# Minibinder replacements against an Rrf2 family regulator

A tryptophan, the only one in the target, sits in a helix at the binding site, in a stretch rich in leucine and alanine. The target is an Rrf2 family transcriptional regulator from Actinomycetota, possibly one domain of it, and the binder is a 70-residue minibinder with two helices.

Target sequence: MVRLSTRSRYGLRALLYLSSIEDDRLVPLSQIAAAEQIPAPFLERILGRLREAGLVTARRGVAGGYRLARAPGEVTVADVVSAVEDPRPLLDCLERPDVCGRIGTCRARKAWSRLDEAIAGALAGVTLGDLLEEDVSL

Starting binder: DEIRRELKETFRFLASIHRSLVRRLEAAAAAKDRSGGEARRRARRRRKYRRIIRKLSEALKLLKEVIKAV

Computed backbone of the complex, before any changes:
């Protein structure tokens, strides 16, 4: 099941910003944080996750920074979400029916499963290249 | 409370992507191509966007109803 939080929004905005950089230069964390108005400590954790997933390349030092490791057309929104979110269901009861106090019918579970499939399918089809517009409000 | 907040955040995320793709679909529909290759590529992109927009619209509808219920 896909979990979508502030981490996903900020991670996507950071990657879209990096995608807009036309040369292949490294971009300092402070520049990304300022441009996208993301708190620097939070952005640092997000970029760490993206690096671990192979979506960005990082270098430390005075000339250090971040850049995309893959072309924008090769990175899906699902890739970004998977990198920055914890692997947990949106609701625990979808994986543990015996603990569900709010969704107690087969129809409710079916609706949640259908919602999860619709989200996952849509996000797997959308790339950073599809979203490269200056007015994406995330 | 926490469940409702997470569902609203999910709604905002999907709505933002949905809005962006609708804008791109409208821009592609307004574009003029004189090349058959470009016309085929643009048509393929438009079909992709319509399919994804339908999935997002379905997810947003379901999510809105679930948010009301909790």
């Amino acid at each position: 099941m896909v979990r979508l939080s502030t981490r996903s929004r900020y991670g996507l905005r950071a990657l879209l910003y990096l995608s807009s950089i036309e040369d292949d230069r490294l971009v300092p964390l402070s520049q990304i944080a300022a441009a996208e108005q993301i708190p620097a400590p939070f952005l640092e954790r997000i970029l760490g996750r993206l690096r671990e997933a192979g979506l960005v390349t990082a270098r430390r030092g005075v000339a250090g920074g971040y850049r995309l490791a893959r072309a924008p057309g090769e990175v899906t929104v699902a890739d970004v979400v998977s990198a920055v979110e914890d692997p947990r269901p949106l609701l625990d009861c979808l994986e543990r029916p015996d603990v569900c106090g709010r969704i107690g019918t087969c129809r409710a579970r079916k609706a949640w499963s259908r919602l999860d499939e619709a989200i996952a399918g849509a996000l797997a089809g959308v790339t950073l290249g599809d979203l490269l517009e200056e007015d994406v409000s995330l | 409370d926490e469940i409702r907040r997470e569902l609203k955040e999910t709604f905002r995320f999907l709505a933002s992507i949905h809005r962006s793709l609708v804008r791109r679909l409208e821009a592609a529909a307004a574009a003029k191509d004189r090349s058959g290759g470009e016309a085929r590529r643009r048509a393929r992109r438009r079909r992709k966007y319509r399919r994804i927009i339908r999935k997002l619209s379905e997810a947003l509808k379901l999510l809105k109803e679930v948010i009301k219920a909790v």

All structures and effects here come from comparing computed models of the complex, and none is measured. Each candidate is built from, and compared with, the best design so far, called the reference. Replacements are always in the binder.

## Candidate 1: T10I, L21I, L62Y

Introduced into the starting design, T10I, L21I and L62Y produce no net change in predicted binding. In helix 1, I10 rests on target L4 as threonine does, and I21, like leucine, only grazes the target. In helix 2, Y62 keeps target L115 and adds R114, while binder Y49 loses target D130. The reference stands.

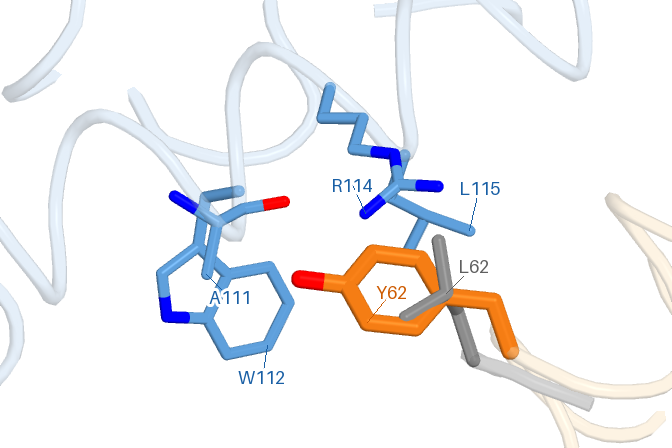
L62Y beside target A111, W112, R114 and L115, with the old side chain gray, the new one orange and target residues blue. The close-ups each come from a single predicted structure, whose polar contacts are dashed; the discussion ignores those that don't recur across predictions.

## Candidate 2: T10W, V66M

When you put T10W and V66M into the binder, predicted affinity rises sharply. Where T10 meets only target L4, W10 lies against M1, V2, L4, I119 and L123 and hydrogen bonds to the V2 backbone. M66, like valine, packs against target W112.

The large indole plausibly fills a hydrophobic space between the target's N-terminus and its helix that threonine and isoleucine cannot span, though the pair is not tested separately. Binder I3 also gains target W112, while binder E6 loses its salt bridge to target R3. Both replacements carry forward.

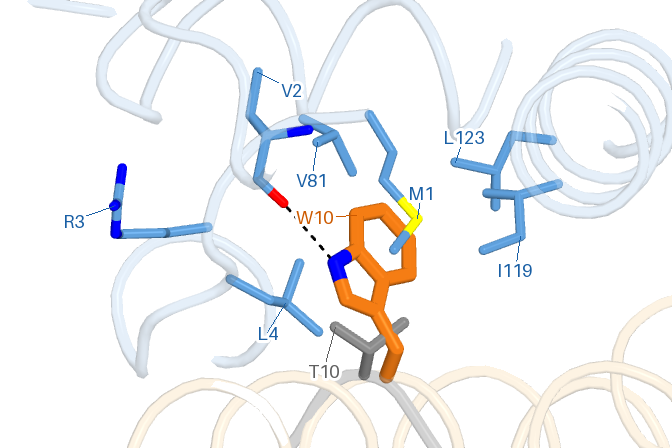
T10W among target M1, V2, R3, L4, V81, I119 and L123.

## Candidate 3: E6Y, L14F

The variant with E6Y and L14F behaves as a severely compromised binder in the model. Y6 keeps glutamate's contacts with target R3 and L90, adds M1 and V2, and hydrogen bonds to the V2 backbone. F14 presses on target I119, A122 and L123, where leucine only brushes I119 and L123.

Binder F13, L21 and Y49 each give up a contact, however. The new rings share target partners with W10, so crowding is a possible cause. The reference is unchanged.

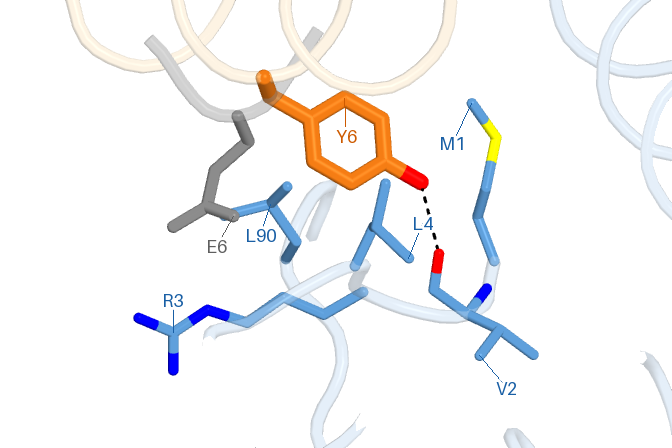
E6Y beside target M1, V2, R3, L4 and L90.

## Candidate 4: L14Y, L21I

Introduced into the reference, L14Y and L21I produce a large loss in predicted binding. Y14 packs against target I119 and L123 more closely than leucine, and I21 retains target V126. Binder W10 loses its hydrogen bond to target V2, and binder I3 comes off target W112.

L21I also appears in the neutral first candidate, so suspicion falls on position 14, where a ring may be too bulky beside W10. Neither replacement is kept.

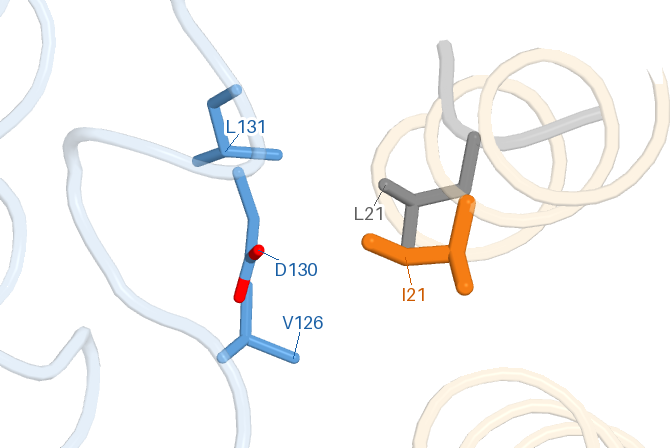
L21I near target V126, D130 and L131.

## Candidate 5: L7K, L63M

When you put L7K and L63M into the binder, predicted affinity falls steeply. L7 packs against target W112, whereas K7 hardly reaches it; M63 keeps target L115. The pose shifts, with binder I3 leaving target W112 and binder E6 and W10 moving toward target S5.

A charged lysine is probably a poor partner for this hydrophobic surface, although M63 may contribute. The reference stays.

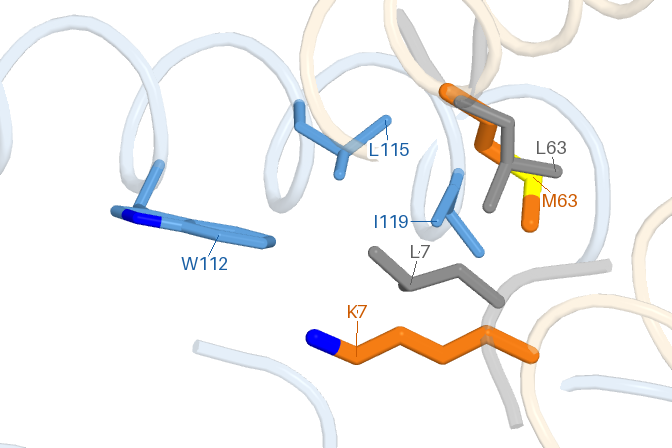
L7K and L63M with target W112, L115 and I119, the old binder laid onto the new pose.

## Candidate 6: I52Q

Variant I52Q behaves as an improved binder in the model. Isoleucine at this helix 2 position packs against target G125 and V126. Glutamine keeps V126 and hydrogen bonds to both the G125 backbone and D130, while binder Y49 loses its contact with D130.

This lone replacement accounts for the gain, probably because an amide suits the boundary where hydrophobic surface gives way to polar groups. It becomes the reference.

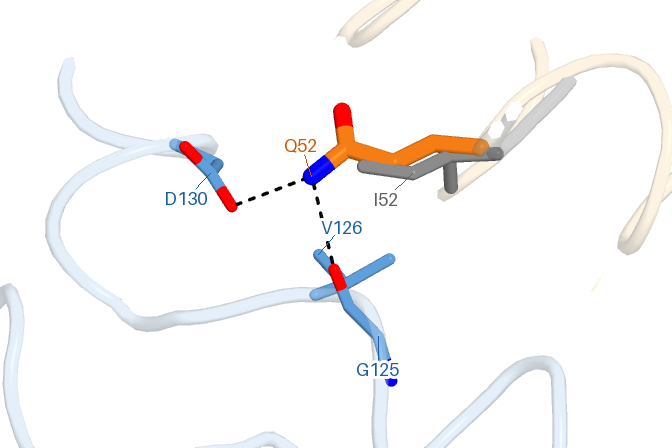
I52Q beside target G125, V126 and D130.

## Candidate 7: E6Y, L7F

Introduced into the reference, E6Y and L7F produce a loss in predicted binding. Y6 again extends from target R3 and L90 to M1 and V2, with a hydrogen bond to the V2 backbone. F7 keeps target W112 and adds L115.

Meanwhile binder M66 loses target A111 and L115, and binder L21 loses target V126. F7 may compete with M66 for space, but Y6 is now in two weaker candidates and could also be responsible. Both are dropped.

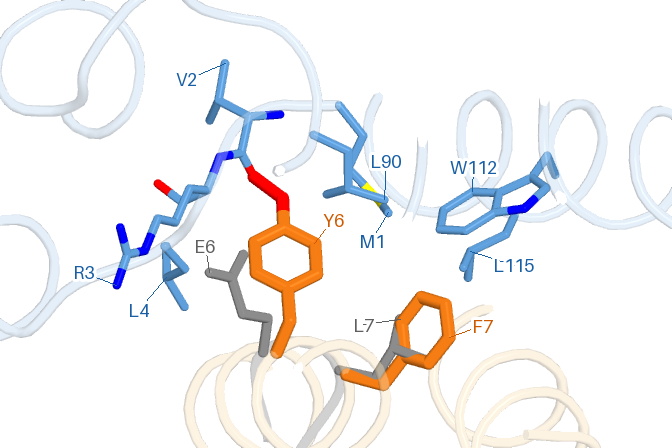
E6Y and L7F with target M1, V2, R3, L4, L90, W112 and L115.

## Candidate 8: S20D, R24Y, L63P

When you put S20D, R24Y and L63P into the binder, predicted affinity falls heavily, and the complex cannot be modelled with confidence. In the reference, S20 skims target L131, R24 hydrogen bonds to the backbone of target D130 and L132, and L63 rests on target L115 and I119.

Proline may distort helix 2, tyrosine cannot mimic arginine's hydrogen bonding, and aspartate adds negative charge near an acidic tail. These possible causes cannot be separated, and the reference is retained.

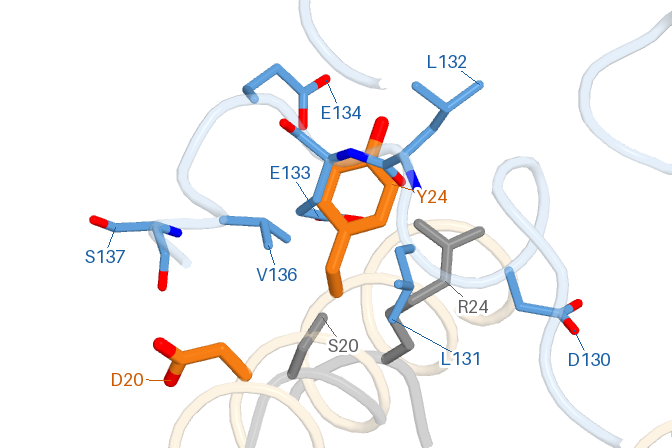
R24Y and S20D near target D130, L131, L132, E133, E134, V136 and S137, the variant laid onto the earlier design's pose.

## Candidate 9: R4K, S16E, S35G

The variant with R4K, S16E and S35G is modelled as equivalent to the reference. Position 4 in helix 1 and position 35 in the loop have no lasting target contact before or after. E16 forms a salt bridge to target R9 that serine lacks, but solvent exposure may limit its value. Nothing carries forward.

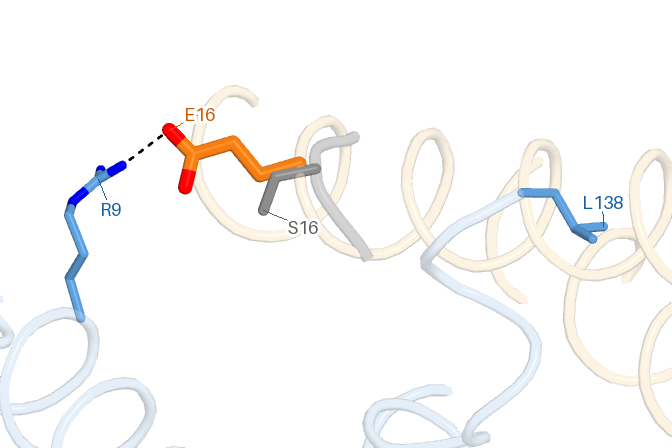
S16E near target R9 and L138.

## Candidate 10: K48R

Introduced into the reference, K48R produces no net change in predicted binding. Lysine and arginine both form a salt bridge from helix 2 to target D130, and binder R24 picks up target E133. Either positive side chain seems adequate, and K48 stays.

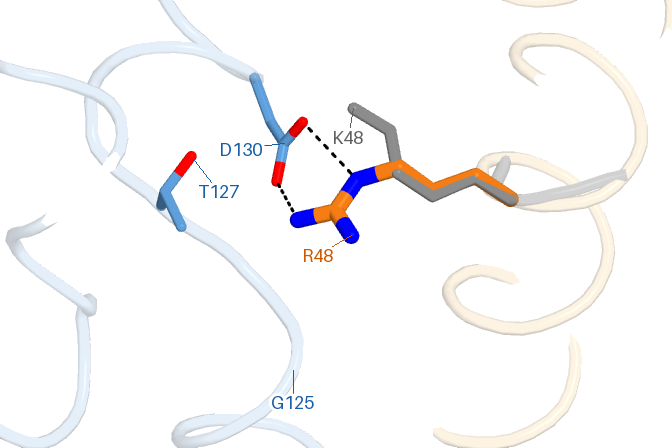
K48R beside target G125, T127 and D130.

## Candidate 11: E6Q, E9A, L56F

When you put E6Q, E9A and L56F into the binder, predicted affinity rises. Q6 keeps target R3 and L90 and adds a hydrogen bond to the L4 backbone. A9 gives up the salt bridge to target R9 and just touches L4. F56 extends leucine's packing on target A122 to V126, and binder I17 gains target L12.

Unlike glutamate, glutamine can donate a hydrogen bond, and the phenyl ring covers more hydrophobic surface. Either could explain the gain, and the effect of A9 is not isolated. All three enter the reference.

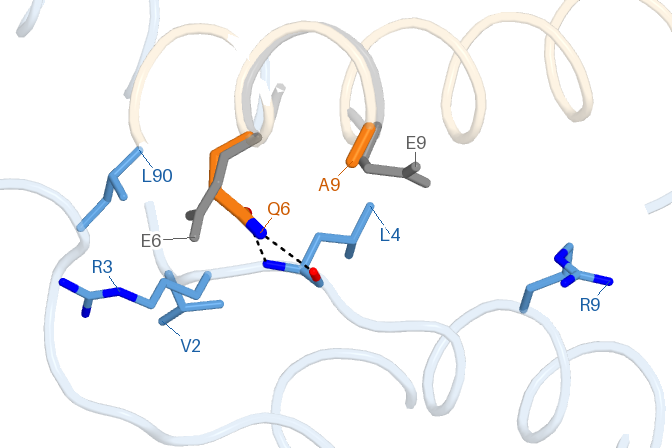
E6Q and E9A with target V2, R3, L4, R9 and L90.

## Candidate 12: E38Q

Variant E38Q behaves like the reference in the model. Neither side chain at this helix 2 position makes a persistent target contact, which likely explains why removing the charge matters little. E38 stays.

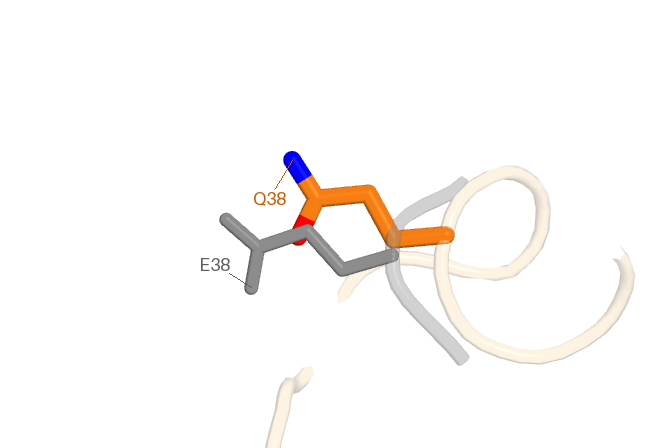
E38Q, with no target residue close enough to draw.

## Candidate 13: S16E, K48R

Introduced into the reference, S16E and K48R leave predicted binding about level. S16 here rests on target L138, whereas E16 only grazes target R9. R48 preserves the salt bridge to target D130, and binder L14 loses target L123. These small shifts leave the reference in place.

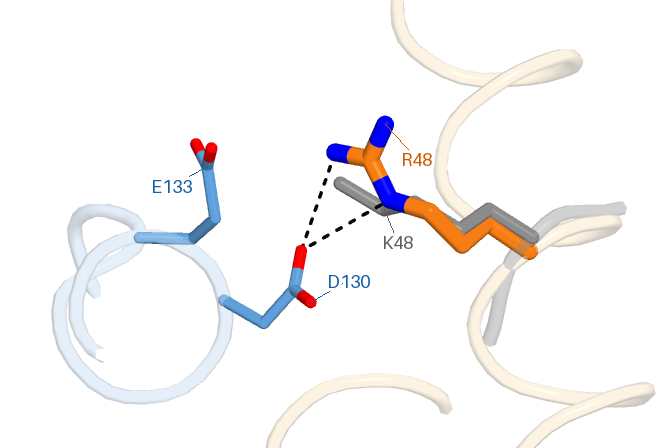
K48R near target D130 and E133.

## Candidate 14: R12D, K48R, K55A

When you put R12D, K48R and K55A into the binder, predicted affinity holds. Position 12 in helix 1 has no steady partner with either charge. R48 adds packing to its salt bridge with target D130. A55 touches target A122 as lysine does, suggesting that this contact needs only the base of the side chain. None is adopted.

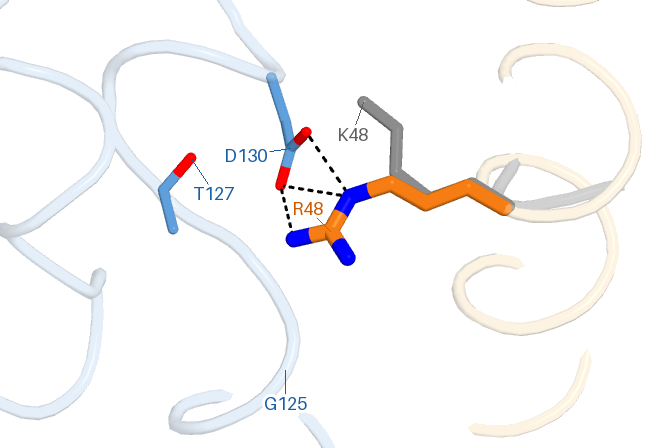
K48R with target G125, T127 and D130.

## Candidate 15: R12D, D33A, K48R

The variant with R12D, D33A and K48R is predicted to bind about as well as the reference. Position 12 and loop position 33 stay clear of the target, and R48 again packs and pairs with target D130. The charges away from the interface appear to matter little, and the reference stands.

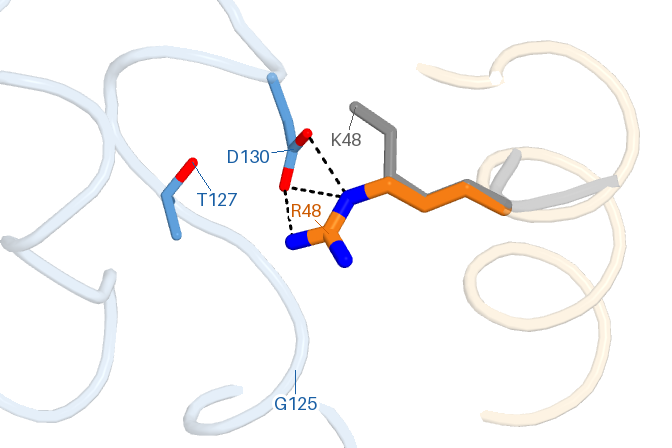
K48R alongside target G125, T127 and D130.

## Candidate 16: S16E, E38Q

Introduced into the reference, S16E and E38Q produce no net change in predicted binding. E16 rests on target L138 as serine does, and position 38 still lacks a target partner. With the interface much the same, neither is kept.

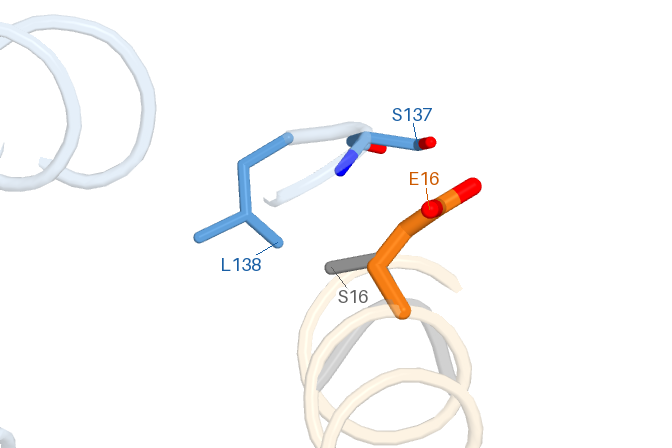
S16E beside target S137 and L138.

## The resulting design

The best design is candidate 11, carrying E6Q, E9A, T10W, I52Q, L56F and V66M. Its modelled interface is confident, and it is predicted to bind far better than the start.

Final binder: DEIRRQLKAWFRFLASIHRSLVRRLEAAAAAKDRSGGEARRRARRRRKYRRQIRKFSEALKLLKEMIKAV

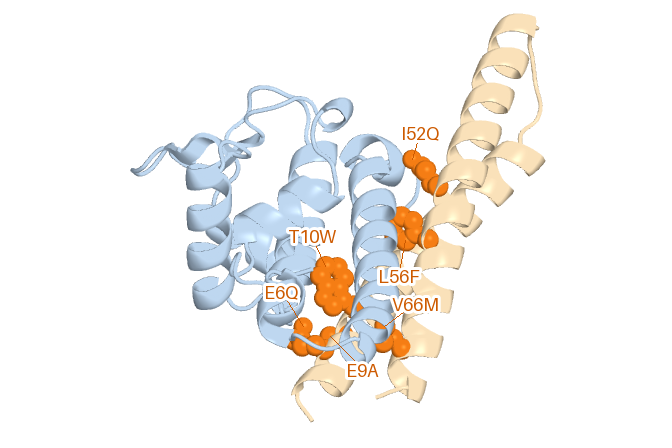
The whole final complex, with the target pale blue, the binder pale orange and side chains that differ from the start as orange spheres.

## What this target wants

The predictions favor a hydrophobic core with polar edges. In binder helix 1, W10 bridges the target's N-terminus to I119 and L123, while F13 and I17 cover target L12 and V77. Binder I3, L7 and M66 surround target W112, and F56, A59, L62 and L63 follow the target surface from L115 to V126.

At the edges, the models favor hydrogen bond donors: binder Q52 for target G125 and D130, Q6 for the target L4 backbone, and R24 for the backbone around target D130. Lysine or arginine at binder position 48 pairs equally well with D130. Only Q52 has a gain shown on its own.

The weaker predictions, all from combined replacements, argue against rings at binder position 14, tyrosine at 6, lysine or phenylalanine at 7, and the combination of D20, Y24 and P63. Changes at binder positions 4, 12, 16, 33, 35, 38 and 55 appear tolerated but bring no predicted benefit.